Reading the interface of a minibinder against a DUF86 protein

A tyrosine sits in a loop between helices on the target, a bacterial DUF86 domain-containing protein. Around it lies a largely hydrophobic site, interspersed with lysine, arginine and aspartate.

Target sequence: MAVRSLIPPLSDIIEAIERIRAELRDVSIDEFAADWRRRWLVERGVEIVSEASRRLTDELKARHPEIPWQKVAGIGNVLRHDYESIAAPIMWKLAQADLPILERVCREELKAEEKSERRD

Starting minibinder, 78 residues: SNNPSFEELADLFLALLRKHRREFLDFRRKNGGEEAERAKRRFKSIVRRASQLLFLVHSPDEVDDERVRRKIEEILAV

Predicted complex (target, then binder):
């Protein structure tokens, strides 16, 4: 099997997190819980993050043990539209506290990957 | 600020689950047979999946909190 570039999955994660964070800027937990459009955007964004994280290599994940990679990958299997209103506080906390850390890690790895692939 | 502790988040989550449980029980009182059984399965699936998300997103130490797990099981006992 050929080794696939990490640029697409890293870019997918970063773009999804950027959109989530922009949508939630200055948004309270109560405002988020009341707005089904924001909840759906965040849910879809987290699904993208989860799916794309499964395309990252074990070597990359080992460089960042502070990220709970198995939990990130598993969120997409648990997350569903039919309970997103019940999950709203959980999703809001995830977006405000956890996603920025993951974004920083993915940007660092994307920069390194772009440098490496340009030389190849 | 806008970053609740696990205890605050769990309390809010359990309150939402209890509300959903009341809605299911109201539906079951008004509907019987296969419709009630489908609603029960959907209710249980929703509770279990949302609970998995709670434990996936928050602190590993708090993921093992048996009190919250027992309260979730009480909600599931319908």

All structures and binding outcomes here are computational estimates, and none has been measured.

The binder's first helix lies against target Ile86, Pro89 and their neighbours, while its second reaches target Val78, Tyr83 and Ile90. Each candidate is made by mutating the incumbent, the best binder design so far.

1. Q: What follows from changing leucine 16 to glycine in the first helix and glutamate 35 to aspartate in the second? A: Predicted binding is about the same, so the starting design stays. Leu16 rests on target Ile86 and Pro89, whereas glycine only grazes Ile86, and binder Val57 also loses target Leu94. Position 35 has no lasting contact in either form. The leucine's packing appears dispensable.

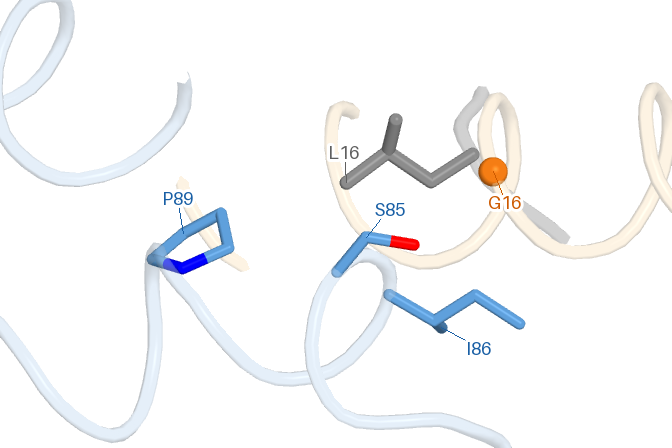
Leucine 16 to glycine, with the old side chain gray, the new residue orange, and target Ser85, Ile86 and Pro89 blue. Each close-up shows one of several predicted models, with close polar atoms joined by dashes; a bond that most other predictions lack is treated as absent in the text.

2. Q: How does the binder fare with leucine 9 to glycine in the first helix and alanine 50 to serine in the second? A: It is expected to bind much as before, and neither mutation is kept. Gly9 gives up target Lys93 and only brushes Pro89, while Ser50 stays against target Tyr83. Binder Phe6 picks up Lys93, which may compensate.

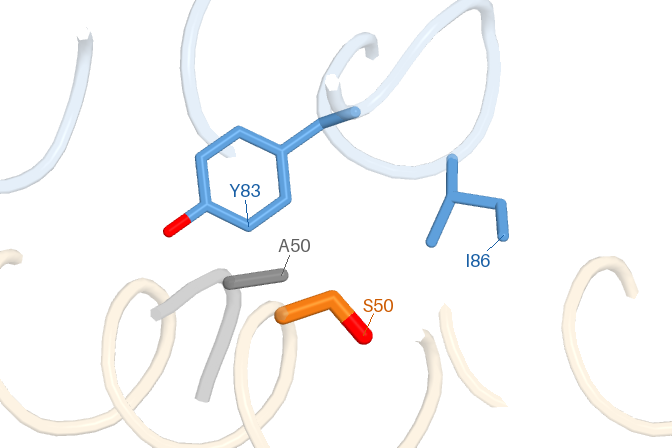
Alanine 50 to serine, beside target Tyr83 and Ile86.

3. Q: What about asparagine 2 to serine, alanine 50 to arginine and leucine 53 to tyrosine? A: The combination is predicted to impair binding and is dropped. In the incumbent, loop residue Asn2 skims target Trp92, Ala50 meets target Tyr83, and Leu53 nestles among target Val78, Ile90 and Met91. The candidate cannot be placed reliably, so its contacts are unknown. Crowding by the larger, more polar side chains at 50 and 53 is one possible cause.

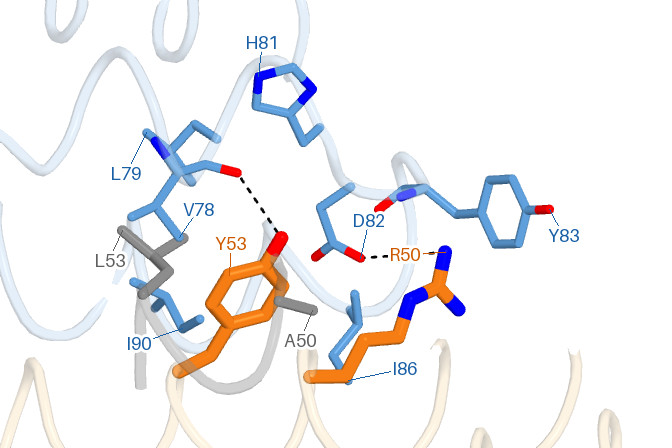
Leucine 53 to tyrosine and alanine 50 to arginine, with target Val78, Leu79, Tyr83 and Ile90 among the residues drawn.

4. Q: What happens when leucine 9 to isoleucine accompanies leucine 16 to glycine? A: This candidate is expected to be a far stronger binder and becomes the incumbent. Ile9 keeps target Pro89 and Lys93 and adds Ile90, while Gly16 lets go of target Ile86 and Pro89. Isoleucine branches closer to the backbone, which may fit this surface better. Gly16 also appears in the neutral first candidate, pointing toward Ile9, although neither mutation is tested alone.

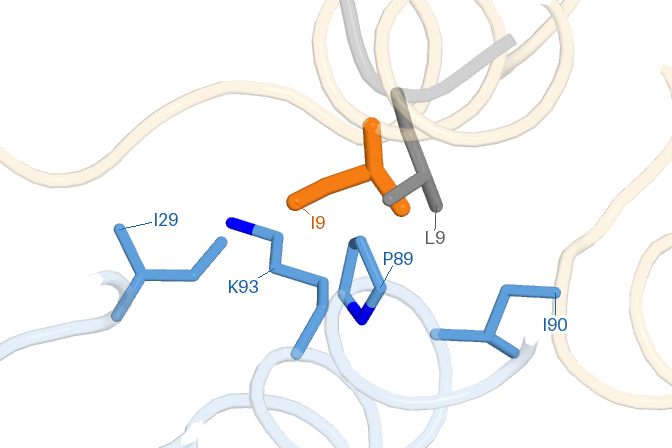
Leucine 9 to isoleucine, among target Ile29, Pro89, Ile90 and Lys93.

5. Q: What comes of serine 5 to tryptophan in the opening loop and glutamine 52 to isoleucine in the second helix? A: Predicted binding falls sharply, and the incumbent stands. Ser5 lightly touches target Lys93 and Gln52 leans on target Val78, but the candidate has no dependable bound arrangement. Contacts therefore cannot show which mutation is responsible.

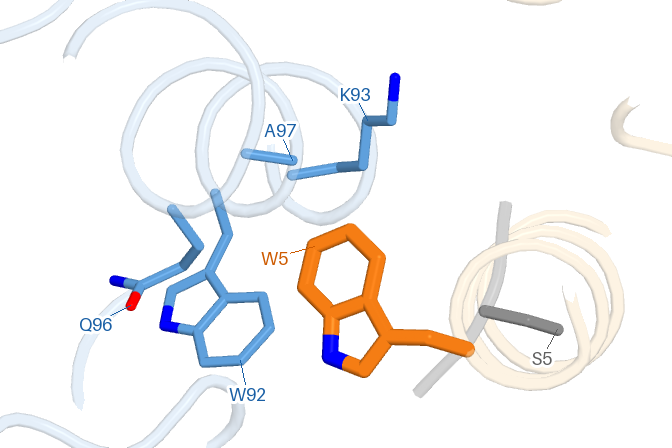
Serine 5 to tryptophan, near target Trp92, Lys93, Gln96 and Ala97.

6. Q: How do arginine 49 to serine, leucine 53 to isoleucine and histidine 58 to phenylalanine act together? A: They are predicted to improve binding, and all are carried forward. Ser49 gives up packing against target Arg80 and Tyr83 but removes a positive charge beside Arg80. Ile53 keeps target Val78, Leu79 and Ile90 and adds Asp82 and Ala87. In the loop after the second helix, Phe58 trades a backbone hydrogen bond to target Lys71 for packing against Ile90 and Lys93. Binder Val57 gains a backbone hydrogen bond to Lys93, and binder Ile9 exchanges target Ile90 for Ile29 and Trp92. Reduced repulsion and new hydrophobic contact could both contribute.

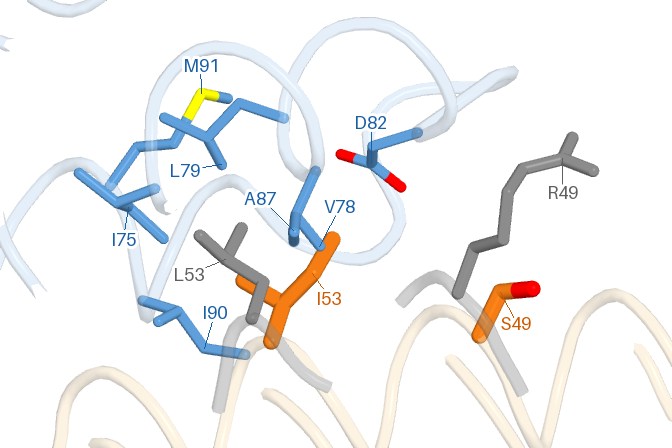
Leucine 53 to isoleucine and arginine 49 to serine, shown with target Val78, Leu79, Asp82, Ala87 and Ile90.

7. Q: What does phenylalanine 13 to tryptophan do in the first helix? A: It is expected to make a much weaker binder and is set aside. Either ring contacts target Ile86 and Ile90, but binder Phe6 now loses target Ala97, and binder Ile9 loses target Ile29 and Trp92. The larger ring may prop the helix away from the surface.

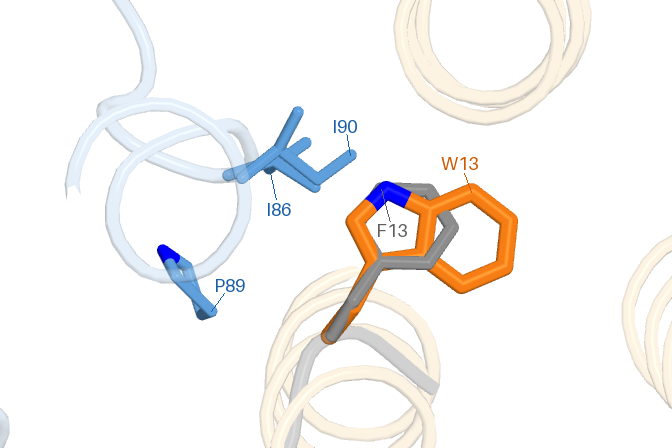
Phenylalanine 13 to tryptophan, facing target Ile86, Pro89 and Ile90.

8. Q: And isoleucine 53 to leucine, which restores the starting residue? A: Binding is predicted to improve, making this the incumbent. Leu53 holds target Val78, Leu79 and Ile90 while releasing Asp82 and Ala87. Binder Phe13 gains target Pro89, and binder Ser45 forms a hydrogen bond to target Arg80. Leucine generally suits helices better and may seat this one more comfortably. The sixth candidate's gain thus probably comes from its other mutations.

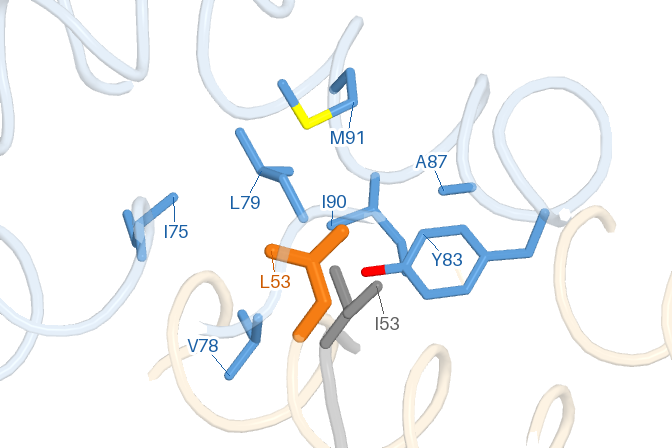
Isoleucine 53 to leucine, with target Ile75, Val78, Leu79, Ile90 and Met91 nearby.

9. Q: Does leucine 54 to methionine, in the second helix, alter the picture? A: Modelled binding is essentially unchanged, so Leu54 stays. Both side chains lie against target Ile90, suggesting that either hydrophobic residue can cover this spot.

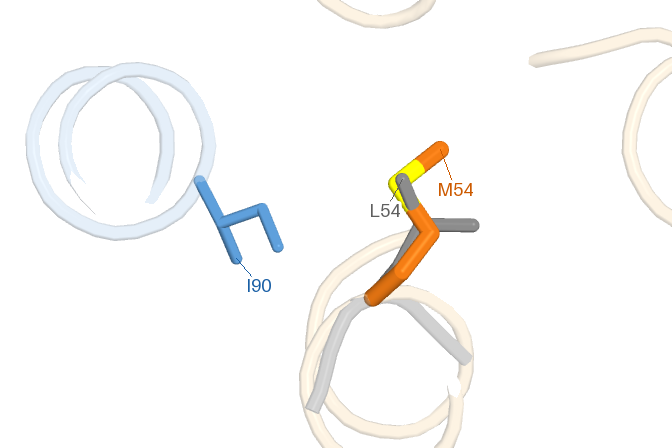
Leucine 54 to methionine, next to target Ile90.

10. Q: What is the effect of glycine 16 to tryptophan? A: A weaker binder is expected, and Gly16 remains. Glycine hardly reaches target Ile86, while tryptophan spreads over Ser85, Ile86 and Ala87. The added contact does not explain the decline, though so bulky a ring may be awkward to accommodate here.

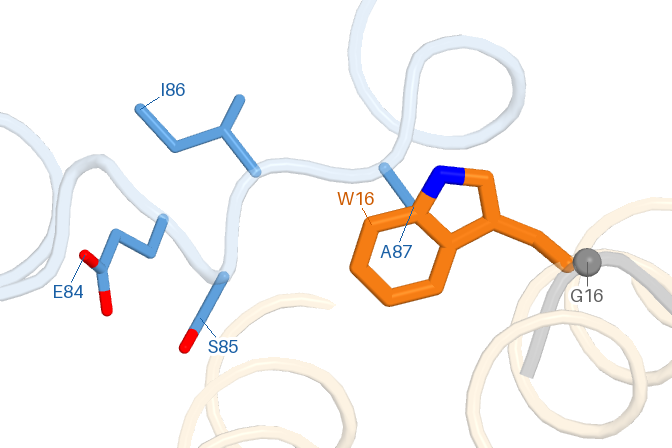
Glycine 16 to tryptophan, alongside target Glu84, Ser85, Ile86 and Ala87.

11. Q: Where does phenylalanine 13 to alanine leave the design? A: Predicted binding stays roughly level, and Phe13 is retained. Alanine keeps target Ile90 but loses Ile86 and Pro89. Along the second helix, binder Ser49, Leu53 and Val57 gain packing against target Arg80, Met91 and Lys93 respectively, perhaps offsetting the loss. Position 13 seems to tolerate shrinking better than growing.

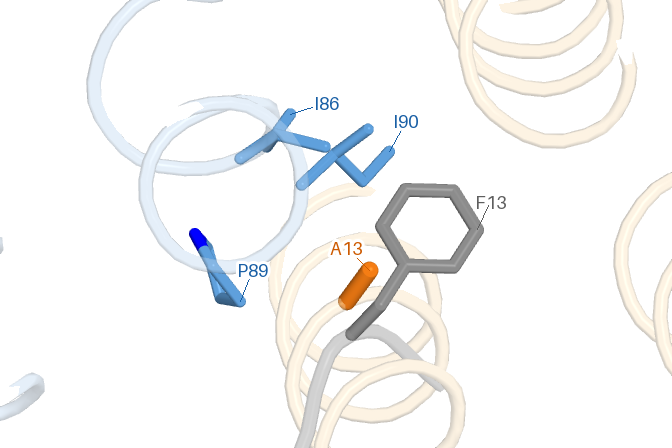
Phenylalanine 13 to alanine, opposite target Ile86, Pro89 and Ile90.

12. Q: What results from phenylalanine 6 to asparagine, at the start of the first helix? A: Little change in binding is expected, and the incumbent holds. The ring lies against target Lys93 and Ala97, whereas asparagine just skims Lys93. Binder Phe13 and Leu53 lose target Pro89 and Val78 respectively, while binder Pro4 and Ser49 gain target Ile29 and Arg80. These shifts may balance out.

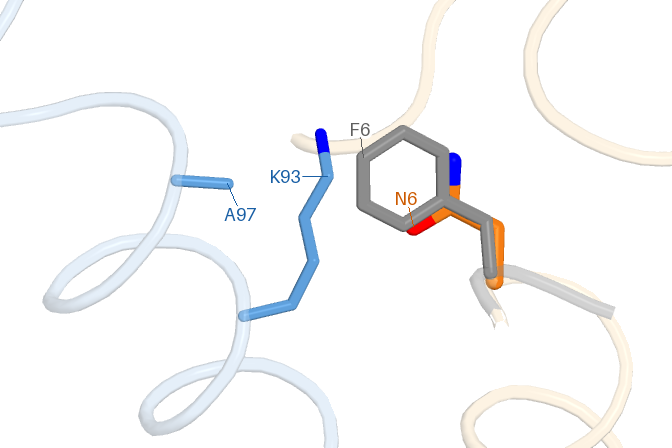
Phenylalanine 6 to asparagine, by target Lys93 and Ala97.

13. Q: How does leucine 12 to valine play out in the first helix? A: It is predicted to impair binding severely and is not kept. Leu12 spans target Ile29 and Pro89, but the shorter valine reaches only Pro89. Binder Ile9 also loses Ile29, and binder Phe6 leaves target Lys93 and Ala97. Leucine's reach may anchor this end of the helix.

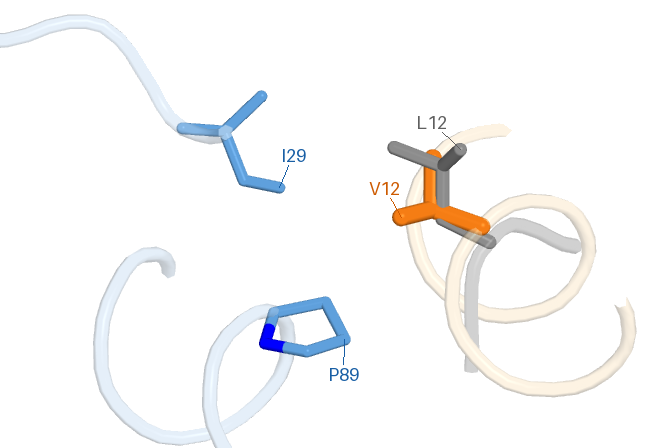
Leucine 12 to valine, with target Ile29 and Pro89.

14. Q: What of phenylalanine 6 to tryptophan, phenylalanine 55 to methionine and phenylalanine 58 to tryptophan? A: The expected result is a far weaker binder, so none is adopted. Trp6 keeps target Lys93 and swaps Ala97 for Ile90. Position 55, in the second helix, still only brushes target Lys71. Trp58 abandons target Ile90 and Lys93 and scarcely meets Lys71. Binder Val57 loses its backbone hydrogen bond, and binder Ile9 and Phe13 shed contacts even as Ser49 and Leu53 gain some. The larger rings may compete for space near Lys93, but no single mutation can be blamed.

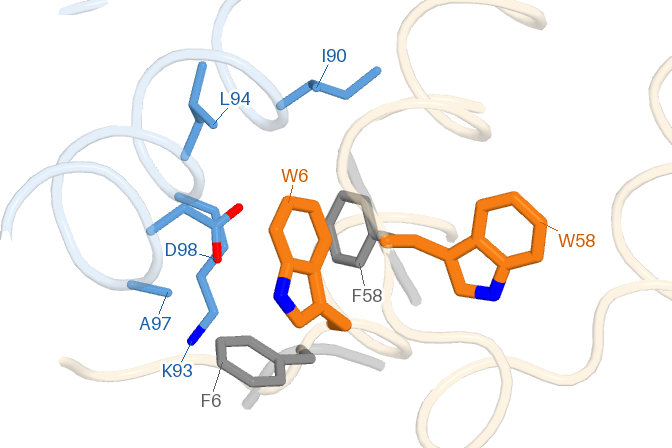
Phenylalanines 58 and 6 to tryptophan, around target Ile90, Lys93, Leu94, Ala97 and Asp98.

15. Q: How does the loop respond to phenylalanine 58 to valine? A: Computed binding is comparable, and Phe58 stays. Valine keeps target Lys93 without reaching Ile90. Binder Leu53 gains target Ile75, while binder Ile9 loses target Ile29. An aromatic ring appears optional here.

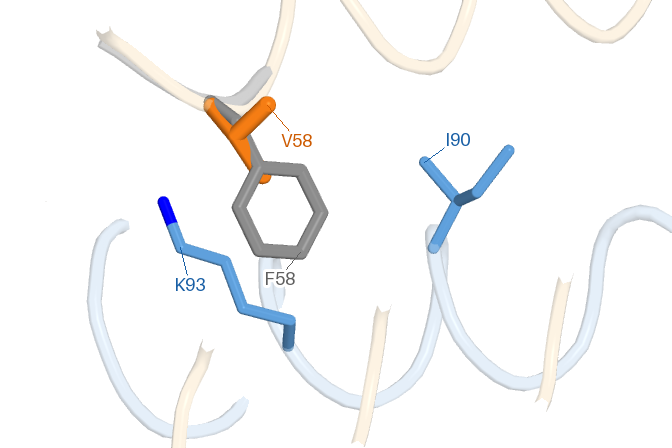
Phenylalanine 58 to valine, near target Ile90 and Lys93.

16. Q: What follows from arginine 42 to isoleucine in the second helix? A: The mutation is predicted to impair binding greatly and is discarded. Arg42 forms a salt bridge with target Asp82, whereas isoleucine makes no persistent contact. Binder Phe6 also loses target Ala97, and binder Ile9 loses target Ile29 and Trp92. A branched hydrophobic side chain may be a poor neighbour for the target's charged loop.

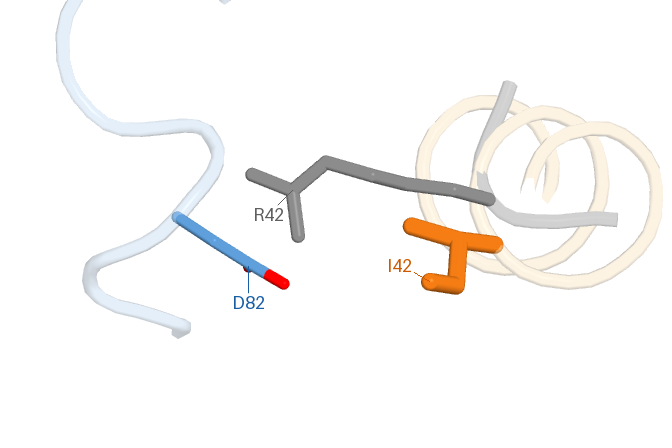
Arginine 42 to isoleucine, beside target Asp82.

17. Q: What follows from arginine 42 to asparagine? A: Binding is expected to be about the same, and Arg42 stays. The salt bridge disappears again, with asparagine only grazing target Arg80 and Asp82, while binder Pro4 gains target Ile29. Losing the bridge therefore cannot by itself explain the isoleucine result. Polarity may matter more here than charge.

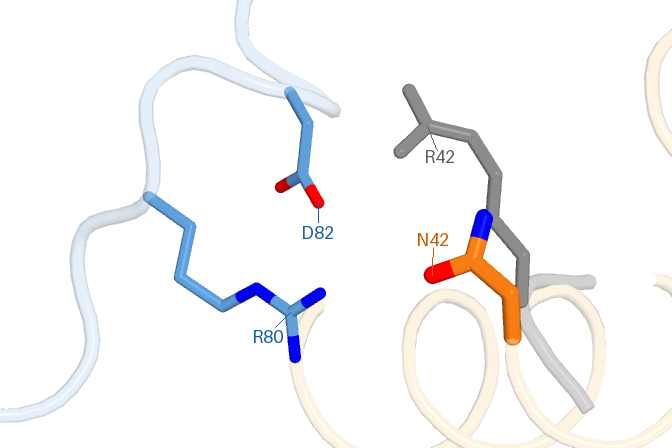
Arginine 42 to asparagine, beside target Arg80 and Asp82.

The best design overall is the eighth candidate, which has a confidently modelled interface and is expected to be a far stronger binder than the start. It carries leucine 9 to isoleucine, leucine 16 to glycine, arginine 49 to serine and histidine 58 to phenylalanine.

Final sequence: SNNPSFEEIADLFLAGLRKHRREFLDFRRKNGGEEAERAKRRFKSIVRSASQLLFLVFSPDEVDDERVRRKIEEILAV

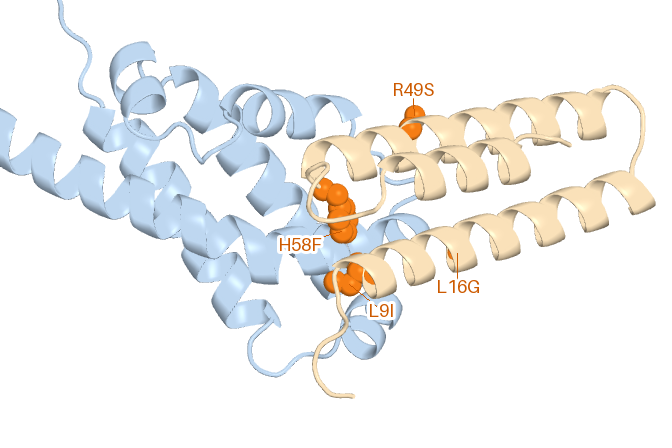
The final complex, with the target pale blue, the binder pale orange and the side chains that differ from the start as orange spheres.

Against this target, the predictions favor well-fitted hydrophobic side chains on both binder helices. On the first, that means isoleucine at 9 and leucine at 12, both against target Ile29 and Pro89. On the second, leucine is preferred to isoleucine at 53, facing target Val78, Leu79 and Ile90, while leucine or methionine serves at 54. Phenylalanine or valine at binder position 58 covers target Lys93.

Near target Arg80 and Asp82, the predictions favor polar binder residues: arginine or asparagine at 42, and probably serine over arginine at 49, though that mutation is never isolated. They argue against valine at 12, isoleucine at 42 and tryptophan at 13 or 16. Less certainly, because the mutations come in groups, they also discourage extra bulk at 50 and 53 and tryptophans around target Lys93.